# Interface edits to a minibinder against a Streptomyces RloB family protein

The target was an RloB family protein from Streptomyces.

Target sequence: MPVLVVCGARNTEPTYLRGLLASVGNRAVAVKIRICDDDPVSVVRHAIRQRDMARGHFHHVWCVLDVDEFAHLDEALRLAIDEDVEVALSNPCFELWLLLHFRDHRANISGYGQAKQHLAAHHPNYSKAAREFGFDRYRDGWPAAVERARKLARPGEEAKANPSSSMWRLVEEVVADQPRA

Starting minibinder sequence: SDEEEIKELLKEKPFFTEELENDNDDDEKIYKKGYERENDDGKYDYYVIKVIEKDGETSYELYKIEESVMAVLIQ

Computed backbone of the complex, before any changes:
């Protein structure tokens, strides 16, 4: 059953997901990764448009978004709920999800800059603009990241819970093994 | 011309962007950008721009396609 994932950023998120998917065999889910480097409402709208154009091909639709605490994030989340689009939301940003691959972290993170500082101990010279991501350093850590992220917020409360990420729900879905016959 | 149409389409937001795997050259990045434009008949014309980034340079290929082709391509 195909899954569409629309990333709100051009480089890190789609490259991370491609690396994750390449590292896991025998997956039950076919995944199509798309990019919409735009505001959150536009990302959700593009995901909906792609789903509709695909004429029922996609079983599930995800958008990968960061909390930027703007009013239009609330609009995007409401639209996603209304249209049955899932959101993998990281508070404050995707780099919190990356940090959880290496260690537990429960303290407030003020934004990208602070998340990057914490991440630098594990991923020197990390930049969200870099062409190369280097998924290998995250390979062993993703199962722990899922468990750490699960504990940070109740599902659906991520926008109000700093730090948190619902990326664990997306990762569990896309790495799921094929069911036994 | 294709060059003029590419310039005009690139001013718009695509409704999808997809990075293609490039097995032949790690220094080259290739993207497909999908566009739809409402025409005078109230229907849509569909386009794909292939964006090739290499060595600090960017080149483009334009494909005008039928809706049925776009519907398959988006899957």

All structures and binding outcomes described here were computed, and no experimental measurement stands behind them.

## 1. Q75I

The binder's terminal Q75, here replaced by isoleucine, rested against target A54 and H57 and hydrogen-bonded to both. The Q75I variant was predicted to engage the target less strongly than the starting design, which remained the incumbent. I75 kept the packing but lost the hydrogen bonds. That loss probably outweighed new contacts from binder F15 to target M53 and from binder L73 to target R34.

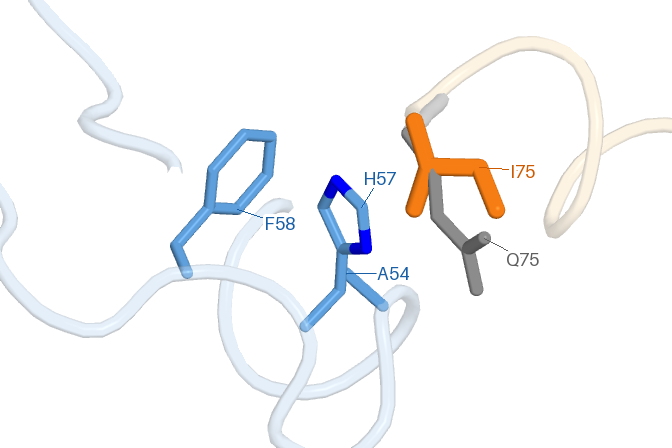
Q75I beside target A54, H57 and F58, with the old side chain in gray, the new one in orange and target residues in blue. Dashes in these pictures mark polar contacts in a single prediction; the text goes by what most predictions agree on, which may be fewer bonds.

## 2. E18Q

E18, in the binder's first strand, formed salt bridges with target K32 and R34 and lay against the latter. The takeaway for E18Q was that predicted binding deteriorated sharply. Q18 still touched R34 and hydrogen-bonded to it, but the salt bridges were gone, and neighbouring contacts shifted. Since glutamine is close to glutamate in size, the missing charge was the likely cause.

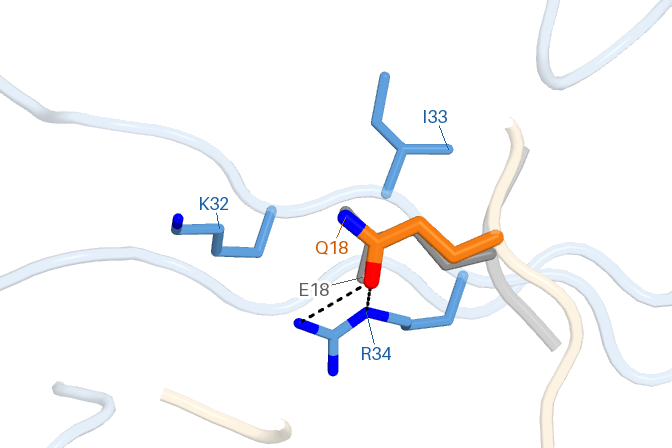
E18Q with target K32, I33 and R34.

## 3. F15D

Binder F15, also in the first strand, packed against target R49 and Q50, with a backbone hydrogen bond to Q50. The prediction marked F15D as strongly affinity-reducing. The variant could not be placed reliably on the target. Aspartate might have seemed a match for the arginine, but it presumably could not replace the ring's broad packing surface.

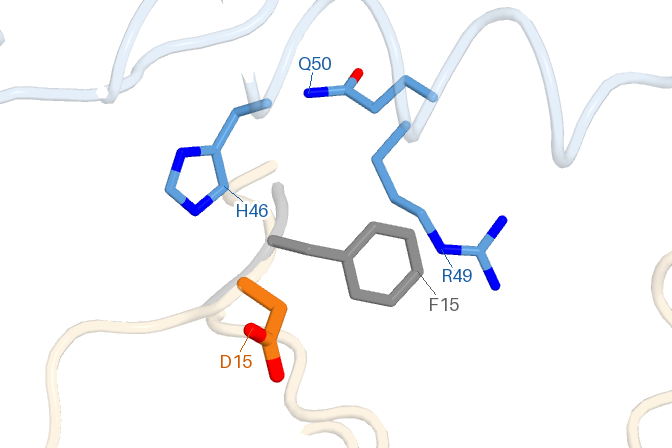
F15D laid onto the incumbent's pose, with target H46, R49 and Q50.

## 4. F16M and D27G

The binder's first-strand F16 lay against target R34 and Q50, while its loop residue D27 only grazed target R131. For F16M with D27G, the computed call was better binding, and this variant became the incumbent. M16 kept the same partners, and G27 made no lasting target contact. Flexible methionine may have fitted more comfortably, or glycine may have eased the loop, but neither edit was tested alone.

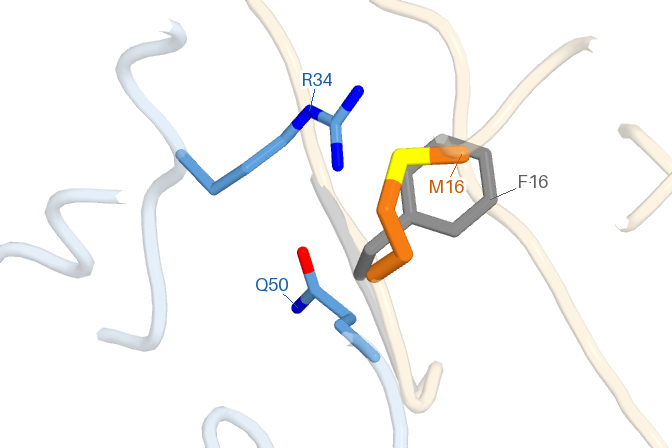
F16M with target R34 and Q50.

## 5. E18D

This edit shortened the binder glutamate that paired with target K32 and R34, while preserving its charge. With E18D introduced, predicted affinity fell far below the incumbent's. No dependable bound structure emerged. Taken with E18Q, the result suggested that this position needed the reach of glutamate as well as its charge.

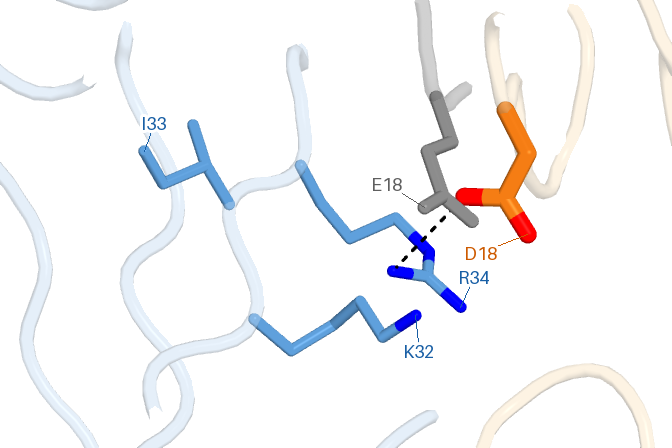
E18D near target K32, I33 and R34.

## 6. E18Q and E53L

This trial considered E18Q with E53L, neutralising the binder's partner for target K32 and R34 and removing a third-strand glutamate paired with target R10. Relative to the incumbent, modelled affinity was greatly lowered. Q18 merely packed against R34, L53 brushed target R131, and binder K29 no longer leaned on R131. E18Q had already been costly alone, so the share due to E53L was unclear.

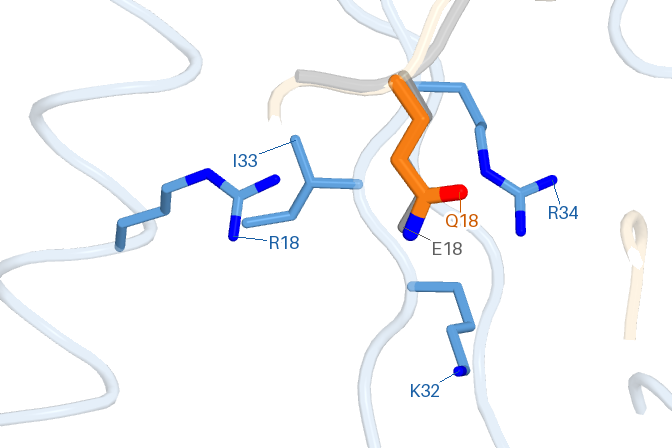
E18Q with target R18, K32, I33 and R34.

## 7. I74A

I74, in the binder's second helix, contacted target Q50, M53 and A54, and its backbone hydrogen-bonded to target R34. The I74A variant was predicted to engage the target more strongly than the incumbent and replaced it, carrying F16M and D27G forward. A74 gave up Q50 but kept the other contacts, and the backbone of binder L73 gained a hydrogen bond to R34. The smaller side chain may have let the helix end settle more favourably.

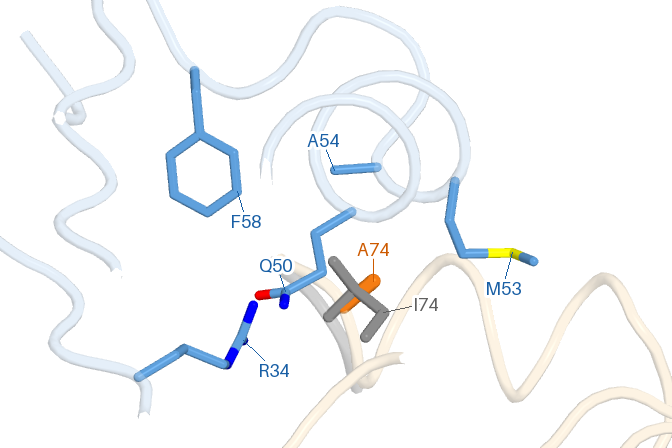
I74A among target R34, Q50, M53, A54 and F58.

## 8. A71V

Binder A71 sat a turn earlier in the same helix, against target M53 and R55. For A71V, the conclusion was that predicted binding deteriorated severely. The bound arrangement became uncertain. Valine's branched side chain may have been too bulky for this spot, and it also favours helices less than alanine does.

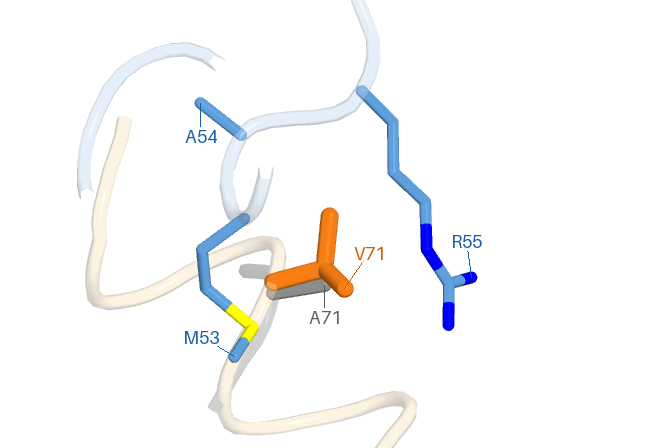
A71V superposed on the incumbent's pose, with target M53, A54 and R55.

## 9. M16Q and E67T

Binder M16 rested on target R34 and Q50, whereas E67, in the binder's second helix, only skimmed target M53 and R55. M16Q with E67T was computationally annotated as strongly affinity-reducing. No trustworthy pose was obtained. A polar amide may have packed poorly in place of methionine, or threonine may have weakened the helix; the trial could not separate these effects.

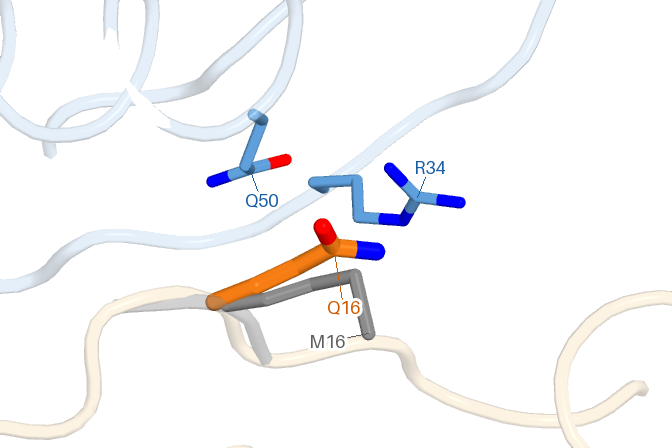
M16Q laid onto the incumbent's pose, with target R34 and Q50.

## 10. T17I and E36G

The binder's first-strand T17 touched target I35 and shared a backbone-to-backbone hydrogen bond with it, while its second-strand E36 formed a salt bridge with target R49. The computed call on T17I with E36G was worse binding than the incumbent's. I17 preserved the I35 contacts, but G36 had no steady partner. The lost salt bridge, or a strand loosened by glycine, was a plausible cause, although T17I could not be cleared.

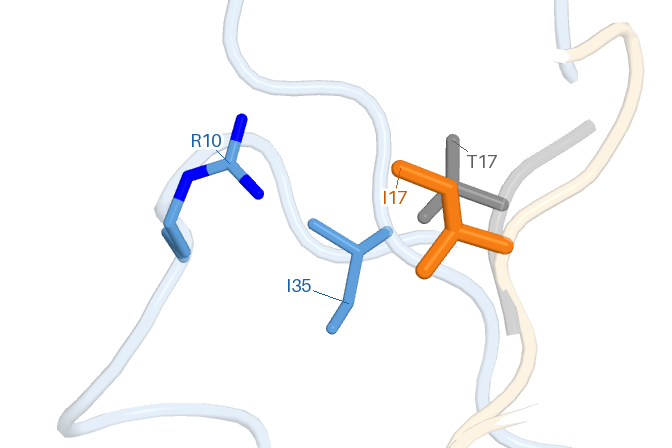
T17I with target R10 and I35.

## 11. F15L and E67D

In the incumbent, binder F15 lay across target R49, Q50 and M53, and binder E67 made slight contact with target M53 and R55. With F15L and E67D introduced, predicted affinity fell steeply. The variant had no well-defined placement. Losing the aromatic ring seemed a likelier cause than shortening a peripheral acid, though this trial alone could not establish that.

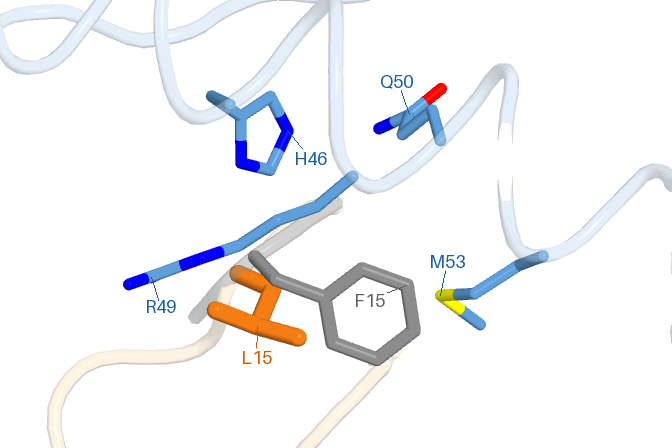
F15L near target H46, R49, Q50 and M53.

## 12. M16L

Next came M16L, which exchanged the binder methionine lying on target R34 and Q50 for a branched residue of similar size. Relative to the incumbent, expected affinity was greatly lowered. L16 scarcely reached either partner. Binder T17 lost its hydrogen bond and packing with target I35, and binder E18 its packing on R34, although binder K13 gained a hydrogen bond to the backbone of target D37. Leucine's shape apparently disturbed the adjacent strand pairing, suggesting that hydrophobicity alone was insufficient.

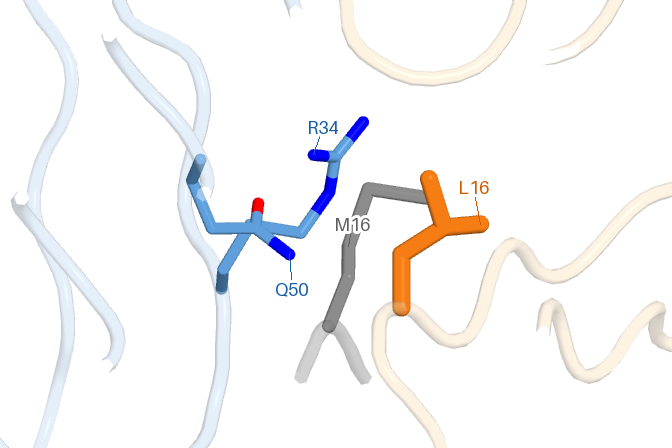
M16L with target R34 and Q50.

## 13. F15L

Here F15L was tested alone, replacing the binder ring that covered target R49, Q50 and M53. The variant was predicted to engage the target far less strongly than the incumbent. L15 still touched R49 and M53 and kept its backbone hydrogen bond to Q50, but no longer packed against that residue. Binder A71 also lost contact with target R55. Leucine probably covered too little of this surface, which could also have accounted for trial 11.

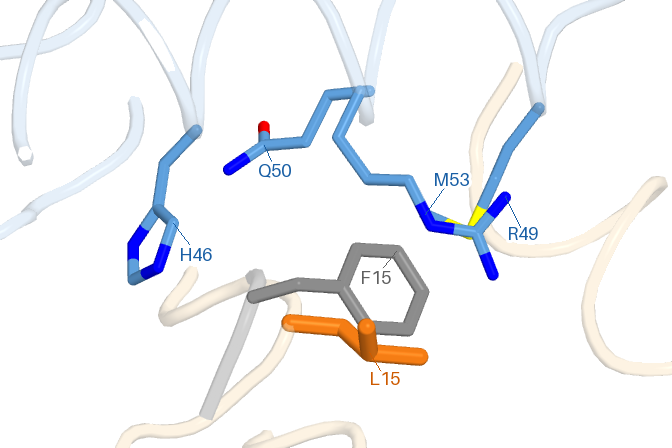
F15L with target H46, R49, Q50 and M53.

## 14. F15I and E18D

These edits altered both the binder ring resting on target R49, Q50 and M53 and the glutamate paired with target K32 and R34. The takeaway for F15I with E18D was a severe deterioration in modelled binding. No reliable complex was predicted. E18D had been very damaging in an earlier design, so the effect of isoleucine itself remained unresolved.

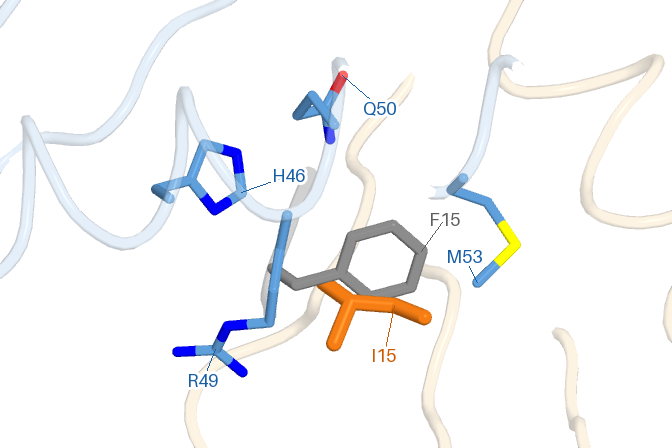
F15I beside target H46, R49, Q50 and M53.

## 15. E36I and L73S

Binder E36 packed and paired with target R49, while L73, in the binder's second helix, hydrogen-bonded through its backbone to target R34. The prediction classed E36I with L73S as strongly affinity-reducing. The binding geometry was left uncertain. Isoleucine could not have kept the salt bridge, echoing trial 10, but serine may also have destabilised the helix end.

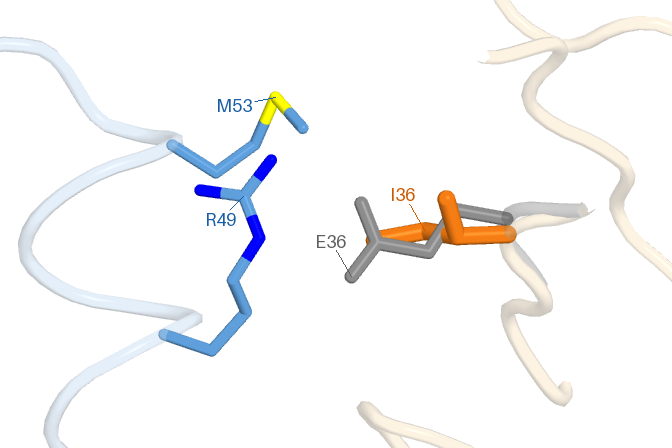
E36I superposed on the incumbent's pose, with target R49 and M53.

## 16. M16H and E19Q

Along the binder's first strand, M16 contacted target R34 and Q50, and E19 formed a salt bridge with target R18. For M16H with E19Q, the computed call was far worse binding than the incumbent's. The variant could not be positioned with confidence. A more polar residue at position 16, the missing charge at position 19, or both may have been responsible.

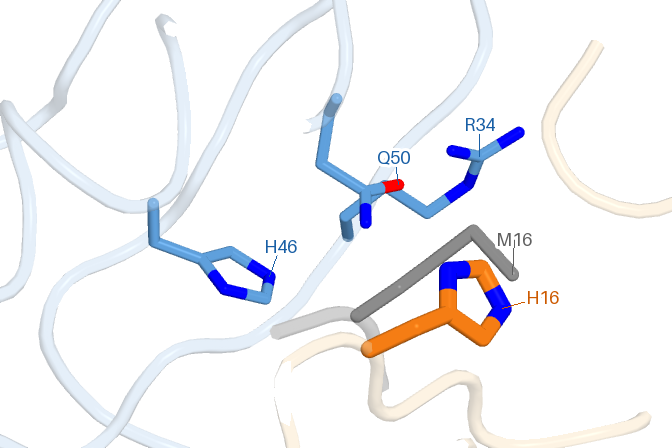
M16H near target R34, H46 and Q50.

## The final design and what the predictions favoured

The best design was that of trial 7, which carried F16M, D27G and I74A. It was predicted to bind better than the starting design, through a confidently modelled interface.

Final sequence: SDEEEIKELLKEKPFMTEELENDNDDGEKIYKKGYERENDDGKYDYYVIKVIEKDGETSYELYKIEESVMAVLAQ

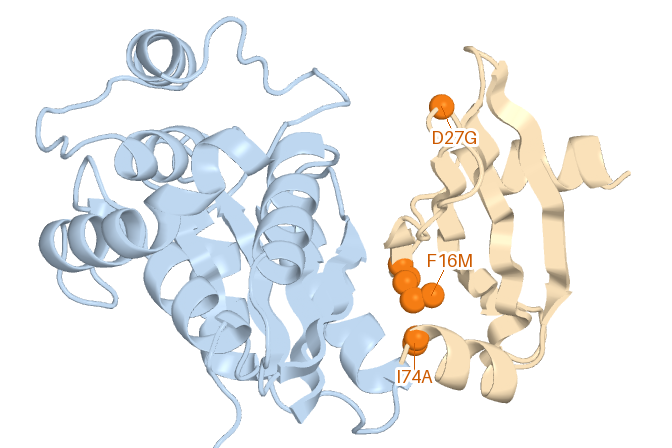
The whole final complex, with the target in pale blue, the binder in pale orange and the side chains that differ from the start as orange spheres.

The predictions favoured a binder whose first strand paired with target I35 through the backbone of position 17, flanked by closely specified side chains. Position 15 did best with phenylalanine across target R49, Q50 and M53. Position 16 accommodated methionine or phenylalanine against target R34 and Q50, and position 18 called for glutamate to reach target K32 and R34.

In the binder's second helix, the predictions favoured small alanines at positions 71 and 74, against target M53 to R55, followed by a terminal glutamine able to hydrogen-bond to the backbone of target A54. Binder glutamates 19, 36 and 53, facing target R18, R49 and R10 respectively, seemed worth keeping, although each was changed only alongside another edit.

The predictions argued most clearly against removing the ring at binder position 15, placing leucine at 16, shortening or neutralising the acid at 18, and introducing branched hydrophobic residues at 71 or 75.